User: I'd like to learn what makes a nanobody good against one particular target, a four helix bundle protein from Cytophaga. The sequence I have may be just one domain of it. Both chains are numbered sequentially from their first residue.
Target sequence: MTYELLSNRTFELSNRIMDLYGVLLKNNEMELSARLLKYGLSIRKHAETAWASTTHMDFTEAISTASEMSVQTRYWLKLIQMKHPLSTECDTCVELLNNVINMLNYIISHNEQYHFQLQYQSN
Starting nanobody: DVQLVESGGGLVHPGGSLRLSCAASGRTYSINAMGWFRQAPGKDREFVAAINLVEGKTYYADSVQGRFTISRDNDKNSVYLQMNSLKPEDTAVYYCAASREFDVSIGASSYDYWGRGTQVTVSS

Structure prediction before any mutation:
Amino acid sequence: MTYELLSNRTFELSNRIMDLYGVLLKNNEMELSARLLKYGLSIRKHAETAWASTTHMDFTEAISTASEMSVQTRYWLKLIQMKHPLSTECDTCVELLNNVINMLNYIISHNEQYHFQLQYQSN
Amino acid sequence: DVQLVESGGGLVHPGGSLRLSCAASGRTYSINAMGWFRQAPGKDREFVAAINLVEGKTYYADSVQGRFTISRDNDKNSVYLQMNSLKPEDTAVYYCAASREFDVSIGASSYDYWGRGTQVTVSS
Repeated sequence: MTYELLSNRTFELSNRIMDLYGVLLKNNEMELSARLLKYGLSIRKHAETAWASTTHMDFTEAISTASEMSVQTRYWLKLIQMKHPLSTECDTCVELLNNVINMLNYIISHNEQYHFQLQYQSN
Repeated sequence: DVQLVESGGGLVHPGGSLRLSCAASGRTYSINAMGWFRQAPGKDREFVAAINLVEGKTYYADSVQGRFTISRDNDKNSVYLQMNSLKPEDTAVYYCAASREFDVSIGASSYDYWGRGTQVTVSS
């Protein structure tokens, strides 16, 4: 599983996003929590789509979409961080998300290696 | 922060085998490469093997190429070093190391976290 780490990291990120979502609801942050959930949980969805891809085109599109959702999630986390600067749940999400963004960028930069692994393993 | 715990060291005869394990705990989402270094008495710490955790690409020192195999289990936040055809020259304390960088380095200064080490002794 050449994408096992991405799956593990996006799973952890999704769990921490759910934790933050719960805290935001308790603080009556209905709009911020809804936006966070929408974009935050989409990262793993598209990462899982990439993991299941059998073509270079589908893999590249899924990774690019996961990256776009990651950037959107960072925007909303920054707004949450500004309004709730002492939130450790938000800080944890930011740390995990930055690692996921860096990993997605690394994968995009080395896409030929992952692409060849998928094609050759299918033999 | 991140803690690394090695296990699997011991005494073995030349030609024997050992399997080292290194388990990471704490904020493991910050590490992206892991490796093994060793230090024999009176010598500098030297690179043995490393693995990129994202793609699983492996790197070996010339002295262990073909005899040692590094592998990972990302679900357990662990890496392993299978050491075959052991020689007296392999006698050392083996240290697990982890890096926040994705690219593997043979330089010890590139690794952010270190274990306490496990002794491997190869003797008749």
How does the starting design sit?

Reply: It lies against the target's helices, with the loop at the target's first residues close by. Everything we discuss here, poses and outcomes alike, is computed by structure prediction; none of it is measured.

In the model, three binder loops do most of the work. In CDR1, Arg27 forms a salt bridge with the target's Glu95, Tyr29 hydrogen-bonds to Glu95 and lies on Arg9 and Leu96, and Asn32 hydrogen-bonds to Arg9. The backbones of Thr28, Tyr29 and Ile31 also bond to Arg9, and Tyr29's backbone to Asn99 as well. In CDR2, Val54 sits among the target's Leu5, Met103, Tyr106 and Ile107, while Asn52 and Glu55 hydrogen-bond to Tyr106. In CDR3, Phe102 rests on Asn102, Met103 and Tyr106. From the framework, Asn74 touches Leu5, and Asp75 hydrogen-bonds to Asn8 but sits near Glu4, a like charge.

This is our first baseline. Each candidate is compared with the best design so far.

User: Start with CDR3. Will the target be bound less tightly after a mutation to tryptophan in place of Phe102?

Reply: Yes, far less tightly, according to the prediction. Phe102 lies on the target's Asn102, Met103 and Tyr106, and with tryptophan there the model no longer settles on a reliable placement. Tryptophan is also aromatic but bulkier, so it may not fit with its present neighbours. The baseline keeps Phe102.

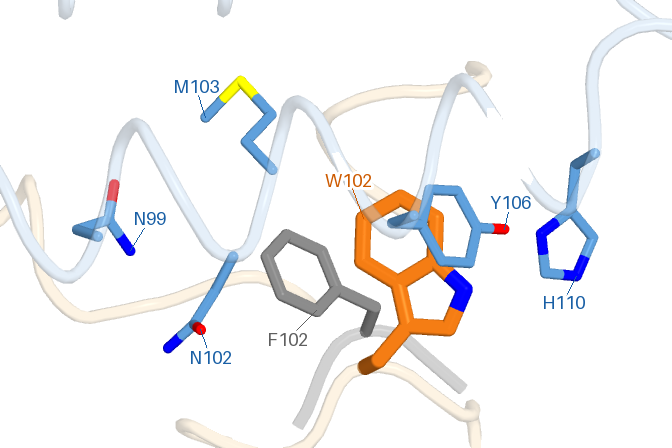
Tryptophan (orange) in place of Phe102 (gray), laid onto the earlier design's pose, with the target's Asn99, Asn102, Met103, Tyr106 and His110 in blue. These views use one predicted model apiece and draw its polar contacts as dashes; only those that persist from model to model count as bonds in the text.

User: What does isoleucine in place of Val54 do to the strength of the complex?

Reply: Nothing notable is predicted. Val54 touches the target's Leu5, Met103, Tyr106 and Ile107; isoleucine keeps the first three and loses Ile107. Both side chains are greasy and similar in size, which probably explains the near tie. The mutation isn't carried forward, so Val54 stays.

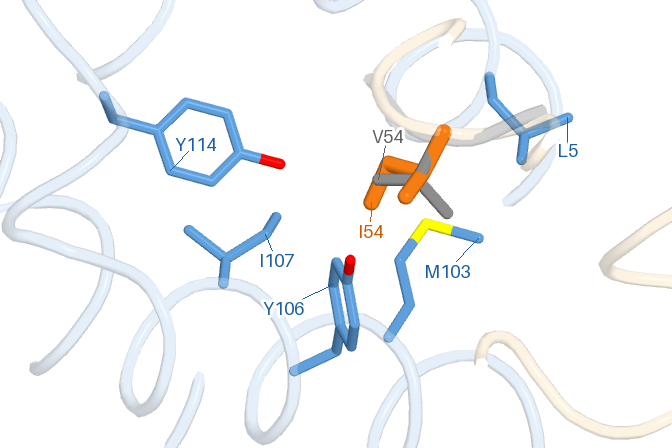
Isoleucine in place of Val54, with the target's Leu5, Met103, Tyr106, Ile107 and Tyr114.

User: Now CDR1. Is binding to the target preserved with aspartate in place of Tyr29?

Reply: No, it's expected to be greatly reduced, with no trustworthy pose left. Tyr29 lies on the target's Arg9 and Leu96 and hydrogen-bonds to Glu95. Aspartate has no ring to cover Leu96, and its negative charge would probably be unwelcome near Glu95. Tyr29 stays in the baseline.

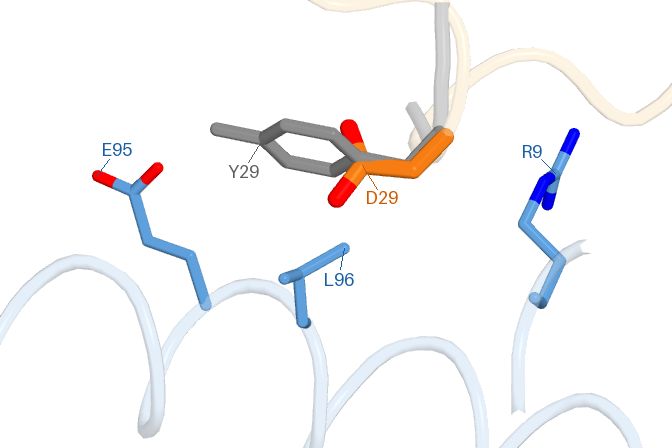
Aspartate in place of Tyr29, laid onto the earlier design's pose, with the target's Arg9, Glu95 and Leu96.

User: Will the target be bound less tightly after a mutation to phenylalanine in place of Glu55?

Reply: No, more tightly, by the prediction. Glu55 hydrogen-bonds to the target's Tyr106 and touches Tyr106 and Tyr114. Phenylalanine gives up that bond but covers Tyr106, His110 and Tyr114. An aromatic side chain likely suits this ring-rich patch better than a charged one. The binder's Asp103 also gains a hydrogen bond to Tyr106. Phe55 is carried forward into the new baseline.

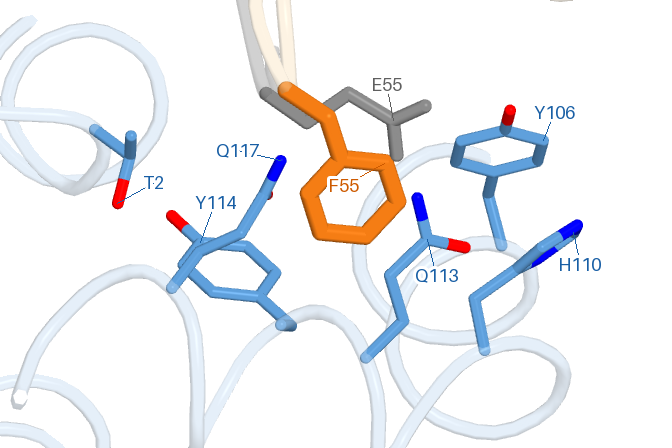
Phenylalanine in place of Glu55, with the target's Thr2, Tyr106, His110, Gln113, Tyr114 and Gln117.

User: With Phe55 in place, what does tryptophan in place of Phe102 do to the strength of the complex?

Reply: It weakens it badly, by the prediction. Phe102 still touches the target's Asn102, Met103 and Tyr106 in the baseline, and the tryptophan candidate again has no dependable pose. The likely problem is still the extra bulk, which Phe55 alone doesn't relieve. Phe102 stays.

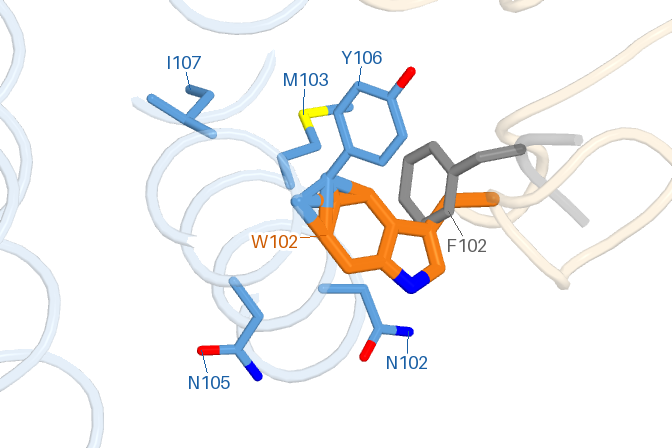
Tryptophan in place of Phe102 in the Phe55 design, with the target's Asn102, Met103, Asn105, Tyr106 and Ile107.

User: Consider three mutations together: arginine in place of Asn52, leucine in place of Val54 and leucine in place of Phe102. Is binding to the target preserved?

Reply: No, it's predicted to be much reduced, and the binder has no clear resting place. In the baseline, Asn52 hydrogen-bonds to the target's Tyr106, Val54 touches Tyr106 and Ile107, and Phe102 covers Asn102, Met103 and Tyr106. The set removes an aromatic ring and adds a positive charge, either of which might hurt, but this candidate can't say which mutation is responsible. None is kept.

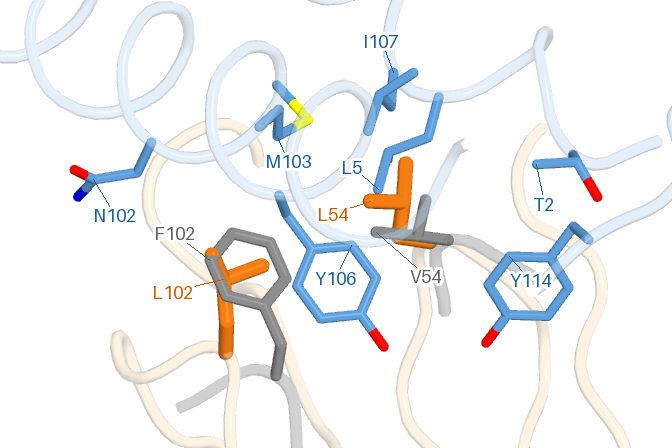
Leucine in place of Val54 and of Phe102, with the target's Thr2, Leu5, Asn102, Met103, Tyr106, Ile107 and Tyr114.

User: Will the target be bound less tightly after leucine in place of Ser30, phenylalanine in place of Ile31 and arginine in place of Asp103?

Reply: Yes, less tightly, by the prediction. Ser30 makes only slight contact with the target's Asn99, whereas Leu30 reaches Glu95. Position 31 keeps its backbone bond to Arg9, and Tyr29 now touches Arg9 too. Against that, Asp103 loses its hydrogen bond and contact with Tyr106, as Arg103 finds no lasting partner. That loss may matter, though the three changes aren't separated. The baseline is unchanged.

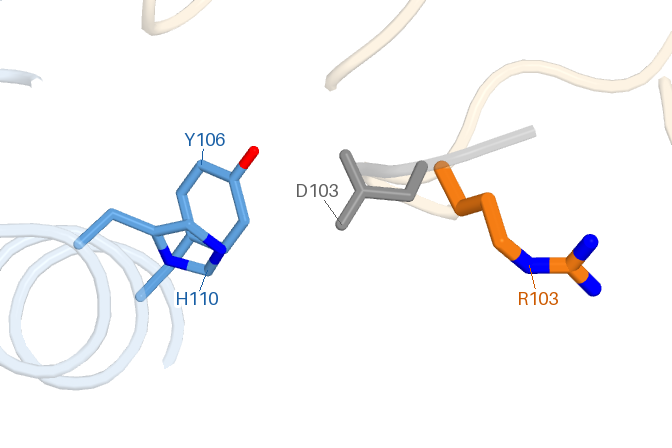
Arginine in place of Asp103, with the target's Tyr106 and His110.

User: What does the trio of leucine in place of Val54, proline in place of Lys57 and tryptophan in place of Phe102 do to the strength of the complex?

Reply: It strengthens it, by the prediction. Val54 touches the target's Tyr106 and Ile107; Leu54 also reaches Leu5 and Met103. Lys57 only grazes Gln113, while Pro57 rests on Tyr114. Trp102 trades contact with Asn102 for a hydrogen bond to it, keeps Met103 and Tyr106, and adds Leu5. Tryptophan fared badly here without the other two changes, so one or both may make room for it, but we can't tell which. All three join Phe55 in the new baseline.

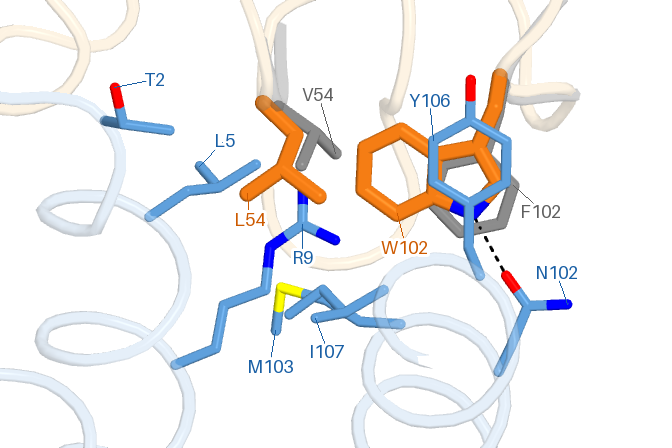
Leucine in place of Val54 and tryptophan in place of Phe102, with the target's Thr2, Leu5, Arg9, Asn102, Met103, Tyr106 and Ile107.

User: Take glutamine in place of Asn52, glycine in place of Phe55 and phenylalanine in place of Trp102. Is binding to the target preserved?

Reply: No, it's expected to be reduced. Gln52 keeps the hydrogen bond to the target's Tyr106 and adds contact with it. Phe55, however, covers Tyr106, Ile107, His110, Tyr114 and Phe116, and Gly55 leaves only faint touches. Phe102 loses Trp102's contact with Leu5 and its hydrogen bond to Asn102. Lost surface is a reasonable explanation, but the mutations need separating. The baseline stands.

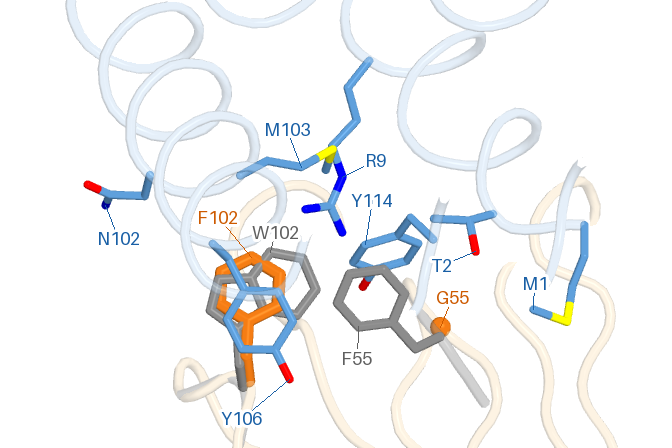
Phenylalanine in place of Trp102 and glycine in place of Phe55, with the target's Met1, Thr2, Arg9, Asn102, Met103, Tyr106 and Tyr114.

User: Will the target be bound less tightly after arginine in place of Tyr29, alanine in place of Leu54 and leucine in place of Phe55?

Reply: Yes, far less tightly, by the prediction, with no pose to rely on. Tyr29 lies on the target's Arg9, Glu95, Leu96 and Asn99; Leu54 on Leu5, Met103, Tyr106 and Ile107; Phe55 on the patch around Tyr106 and Tyr114. The set removes two aromatic rings and shrinks a greasy side chain, a plausible combined cost that can't be divided among them. All three baseline residues stay.

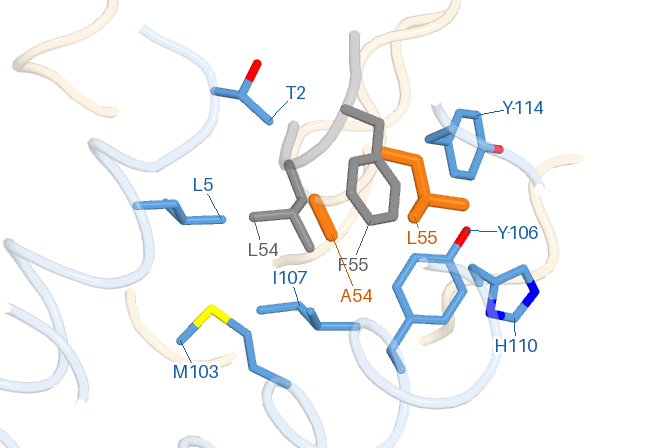
Leucine in place of Phe55 and alanine in place of Leu54, laid onto the earlier design's pose, with the target's Thr2, Leu5, Met103, Tyr106, Ile107, His110 and Tyr114.

User: What does phenylalanine in place of Trp102, on its own, do to the strength of the complex?

Reply: It weakens it, by the prediction. Phe102 still covers the target's Asn102, Met103 and Tyr106, but the hydrogen bond to Asn102 and the contact with Leu5 are gone. Tyr29 also loses touch with Arg9 and Asn99. The smaller ring probably covers less of the target. In this baseline, then, Trp102 is worth keeping.

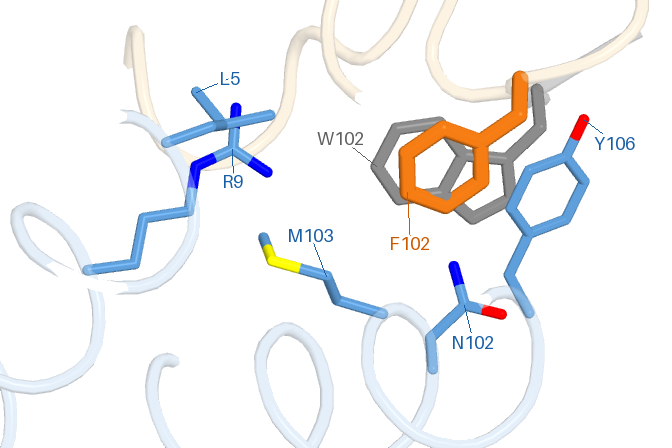
Phenylalanine in place of Trp102, with the target's Leu5, Arg9, Asn102, Met103 and Tyr106.

User: And glycine in place of Phe55 alone: is binding to the target preserved?

Reply: No, it's predicted to be reduced. Phe55 covers the target's Tyr106, Ile107, His110, Tyr114 and Phe116; Gly55 holds none of them, and Tyr29 loses its contact with Arg9. Glycine has no side chain to fill the space, the likeliest reason for the drop. Phe55 remains.

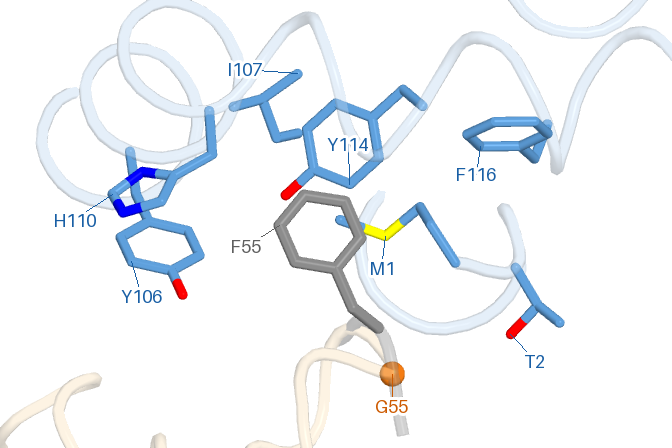
Glycine in place of Phe55, with the target's Met1, Thr2, Tyr106, Ile107, His110, Tyr114 and Phe116.

User: Will the target be bound less tightly after a mutation to glutamate in place of Asn32?

Reply: Yes, far less tightly, by the prediction, and the pose is lost. Asn32 hydrogen-bonds to the target's Arg9. Glutamate's negative charge might be expected to suit a positive arginine, so the contacts don't explain this result. Asn32 stays in the baseline.

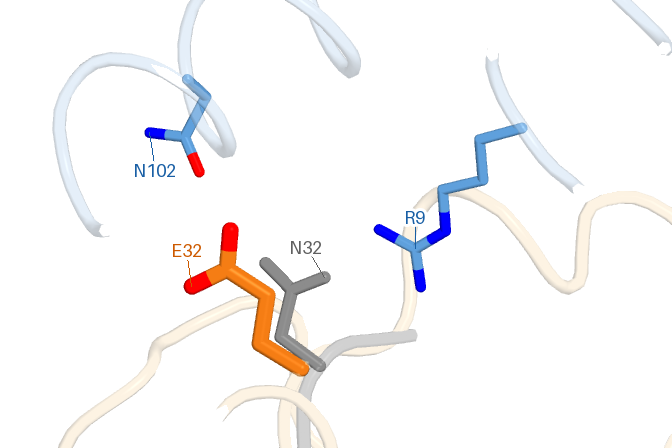
Glutamate in place of Asn32, laid onto the earlier design's pose, with the target's Arg9 and Asn102.

User: What does combining proline in place of Phe55, leucine in place of Trp102 and glutamate in place of Asp103 do to the strength of the complex?

Reply: It weakens it severely, by the prediction, leaving no believable arrangement. Phe55 covers the target's Tyr106 to Tyr114 patch, Trp102 touches Leu5, Met103 and Tyr106 and hydrogen-bonds to Asn102, and Asp103 only brushes Tyr106. Losing two aromatic side chains at once is a likely factor, though no single mutation can be blamed. Nothing is carried forward.

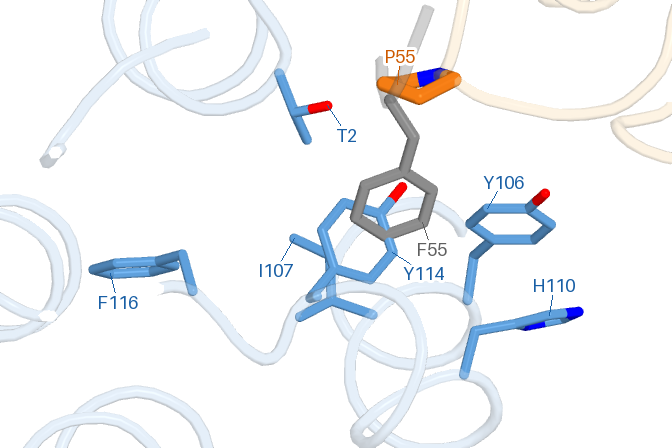
Proline in place of Phe55, with the target's Thr2, Tyr106, Ile107, His110, Tyr114 and Phe116.

User: Is binding to the target preserved with glycine in place of Leu54?

Reply: No, it's predicted to be drastically reduced, with no secure pose. Leu54 sits among the target's Leu5, Met103, Tyr106 and Ile107. Glycine offers no greasy side chain to meet them, which probably leaves a gap at the centre of the contact. Leu54 stays.

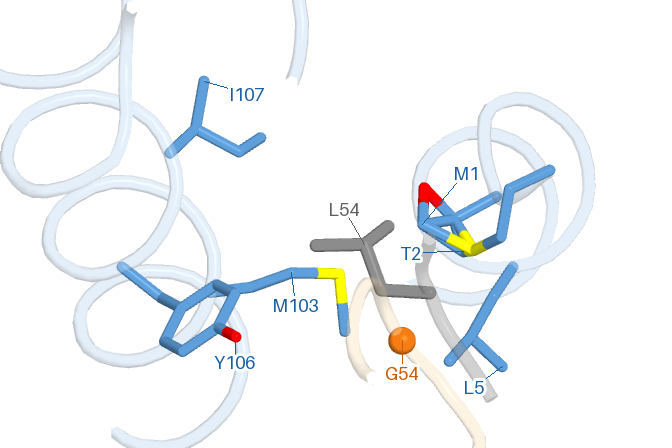
Glycine in place of Leu54, with the target's Met1, Thr2, Leu5, Met103, Tyr106 and Ile107.

User: Will the target be bound less tightly after a mutation to tyrosine in place of Asp103?

Reply: Yes, far less tightly, by the prediction, and again the model can't place the binder with confidence. Asp103 makes only marginal contact with the target's Tyr106, so its contacts don't account for so large a loss. The baseline keeps Asp103.

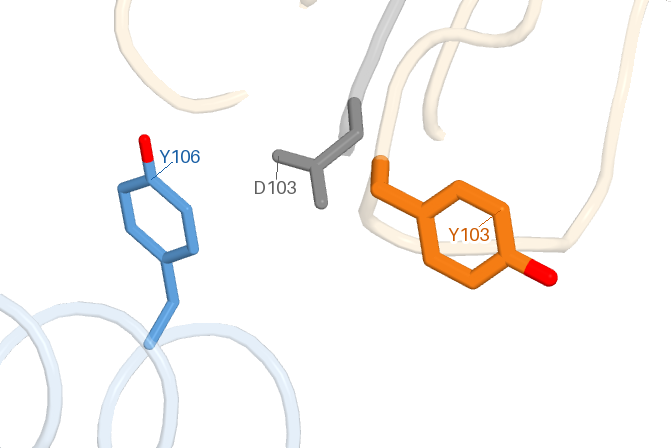
Tyrosine in place of Asp103, with the target's Tyr106.

User: What does tyrosine in place of Arg27 do to the strength of the complex?

Reply: It strengthens it, by the prediction. Arg27 has a salt bridge with the target's Glu95. Tyr27 gives that up, but lies on Glu95 and Leu96 and hydrogen-bonds to Asn99. Tyrosine can offer both a ring and a polar group, probably a better match for this mixed surface. Nearby, Tyr29 exchanges its contacts with Glu95 and Asn99 for contact and a hydrogen bond with Glu12. Tyr27 is carried forward.

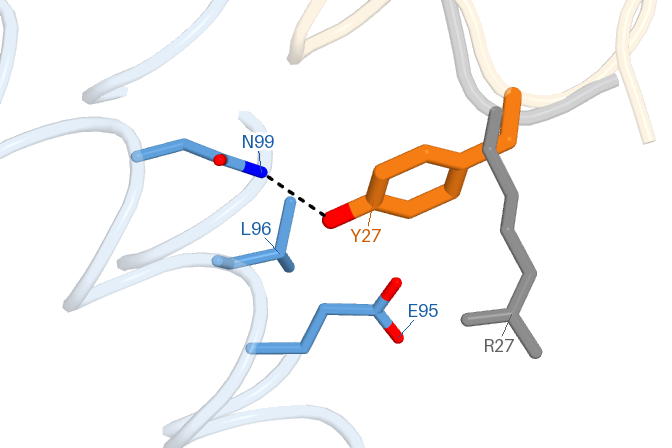
Tyrosine in place of Arg27, with the target's Glu95, Leu96 and Asn99.

User: So which design comes out best overall, and what does this target want from a binder?

Reply: The best is this last baseline, which carries Tyr27, Leu54, Phe55, Pro57 and Trp102. It is predicted to bind far better than the starting design, with a confident pose, though whether it really binds is unknown.
Best design: DVQLVESGGGLVHPGGSLRLSCAASGYTYSINAMGWFRQAPGKDREFVAAINLLFGPTYYADSVQGRFTISRDNDKNSVYLQMNSLKPEDTAVYYCAASREWDVSIGASSYDYWGRGTQVTVSS

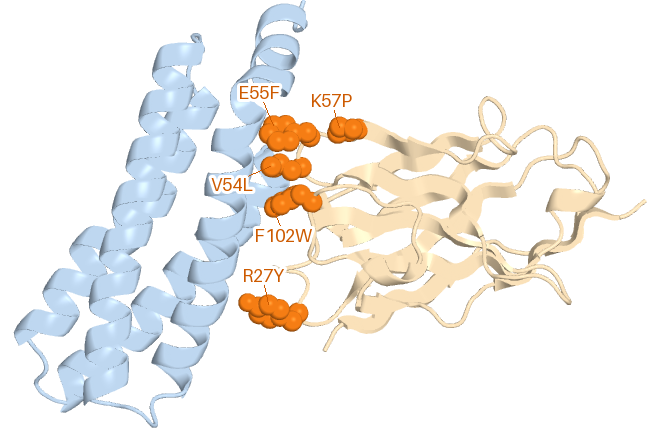
The whole final complex, with the target in pale blue, the binder in pale orange and the side chains that differ from the start as orange spheres.

As for what the target wants, the predictions favor a greasy and aromatic centre with polar contacts around it.

At binder position 55, they favor phenylalanine against the target's Tyr106, His110 and Tyr114. Glutamate and glycine both do worse there in single changes; leucine and proline appear only in failed combinations.

At position 54, they favor a mid-sized greasy side chain facing the target's Leu5, Tyr106 and Ile107. Valine and isoleucine are about equal, leucine belongs to a successful trio, and glycine is to be avoided.

At position 102, they favor a large aromatic, but context matters. Tryptophan beats phenylalanine once Leu54 and Pro57 are present, yet fails twice without them. Pro57 rests on the target's Tyr114, but its own share is never isolated.

In CDR1, tyrosine is favored at position 27, where it outdoes a salt bridge to Glu95. Tyr29 is worth keeping beside the target's Arg9 and Leu96, and aspartate is a poor substitute. Asn32, which bonds to Arg9, is best left alone, as glutamate fails there for no clear reason.

Asn52 keeps its hydrogen bond to the target's Tyr106, though no change there is tried alone. Asp103 also looks best kept: tyrosine fails there, again unexplained, while arginine and glutamate appear only in weaker groups. Finally, Asp75 still sits near the target's Glu4, a like charge that none of these candidates tests.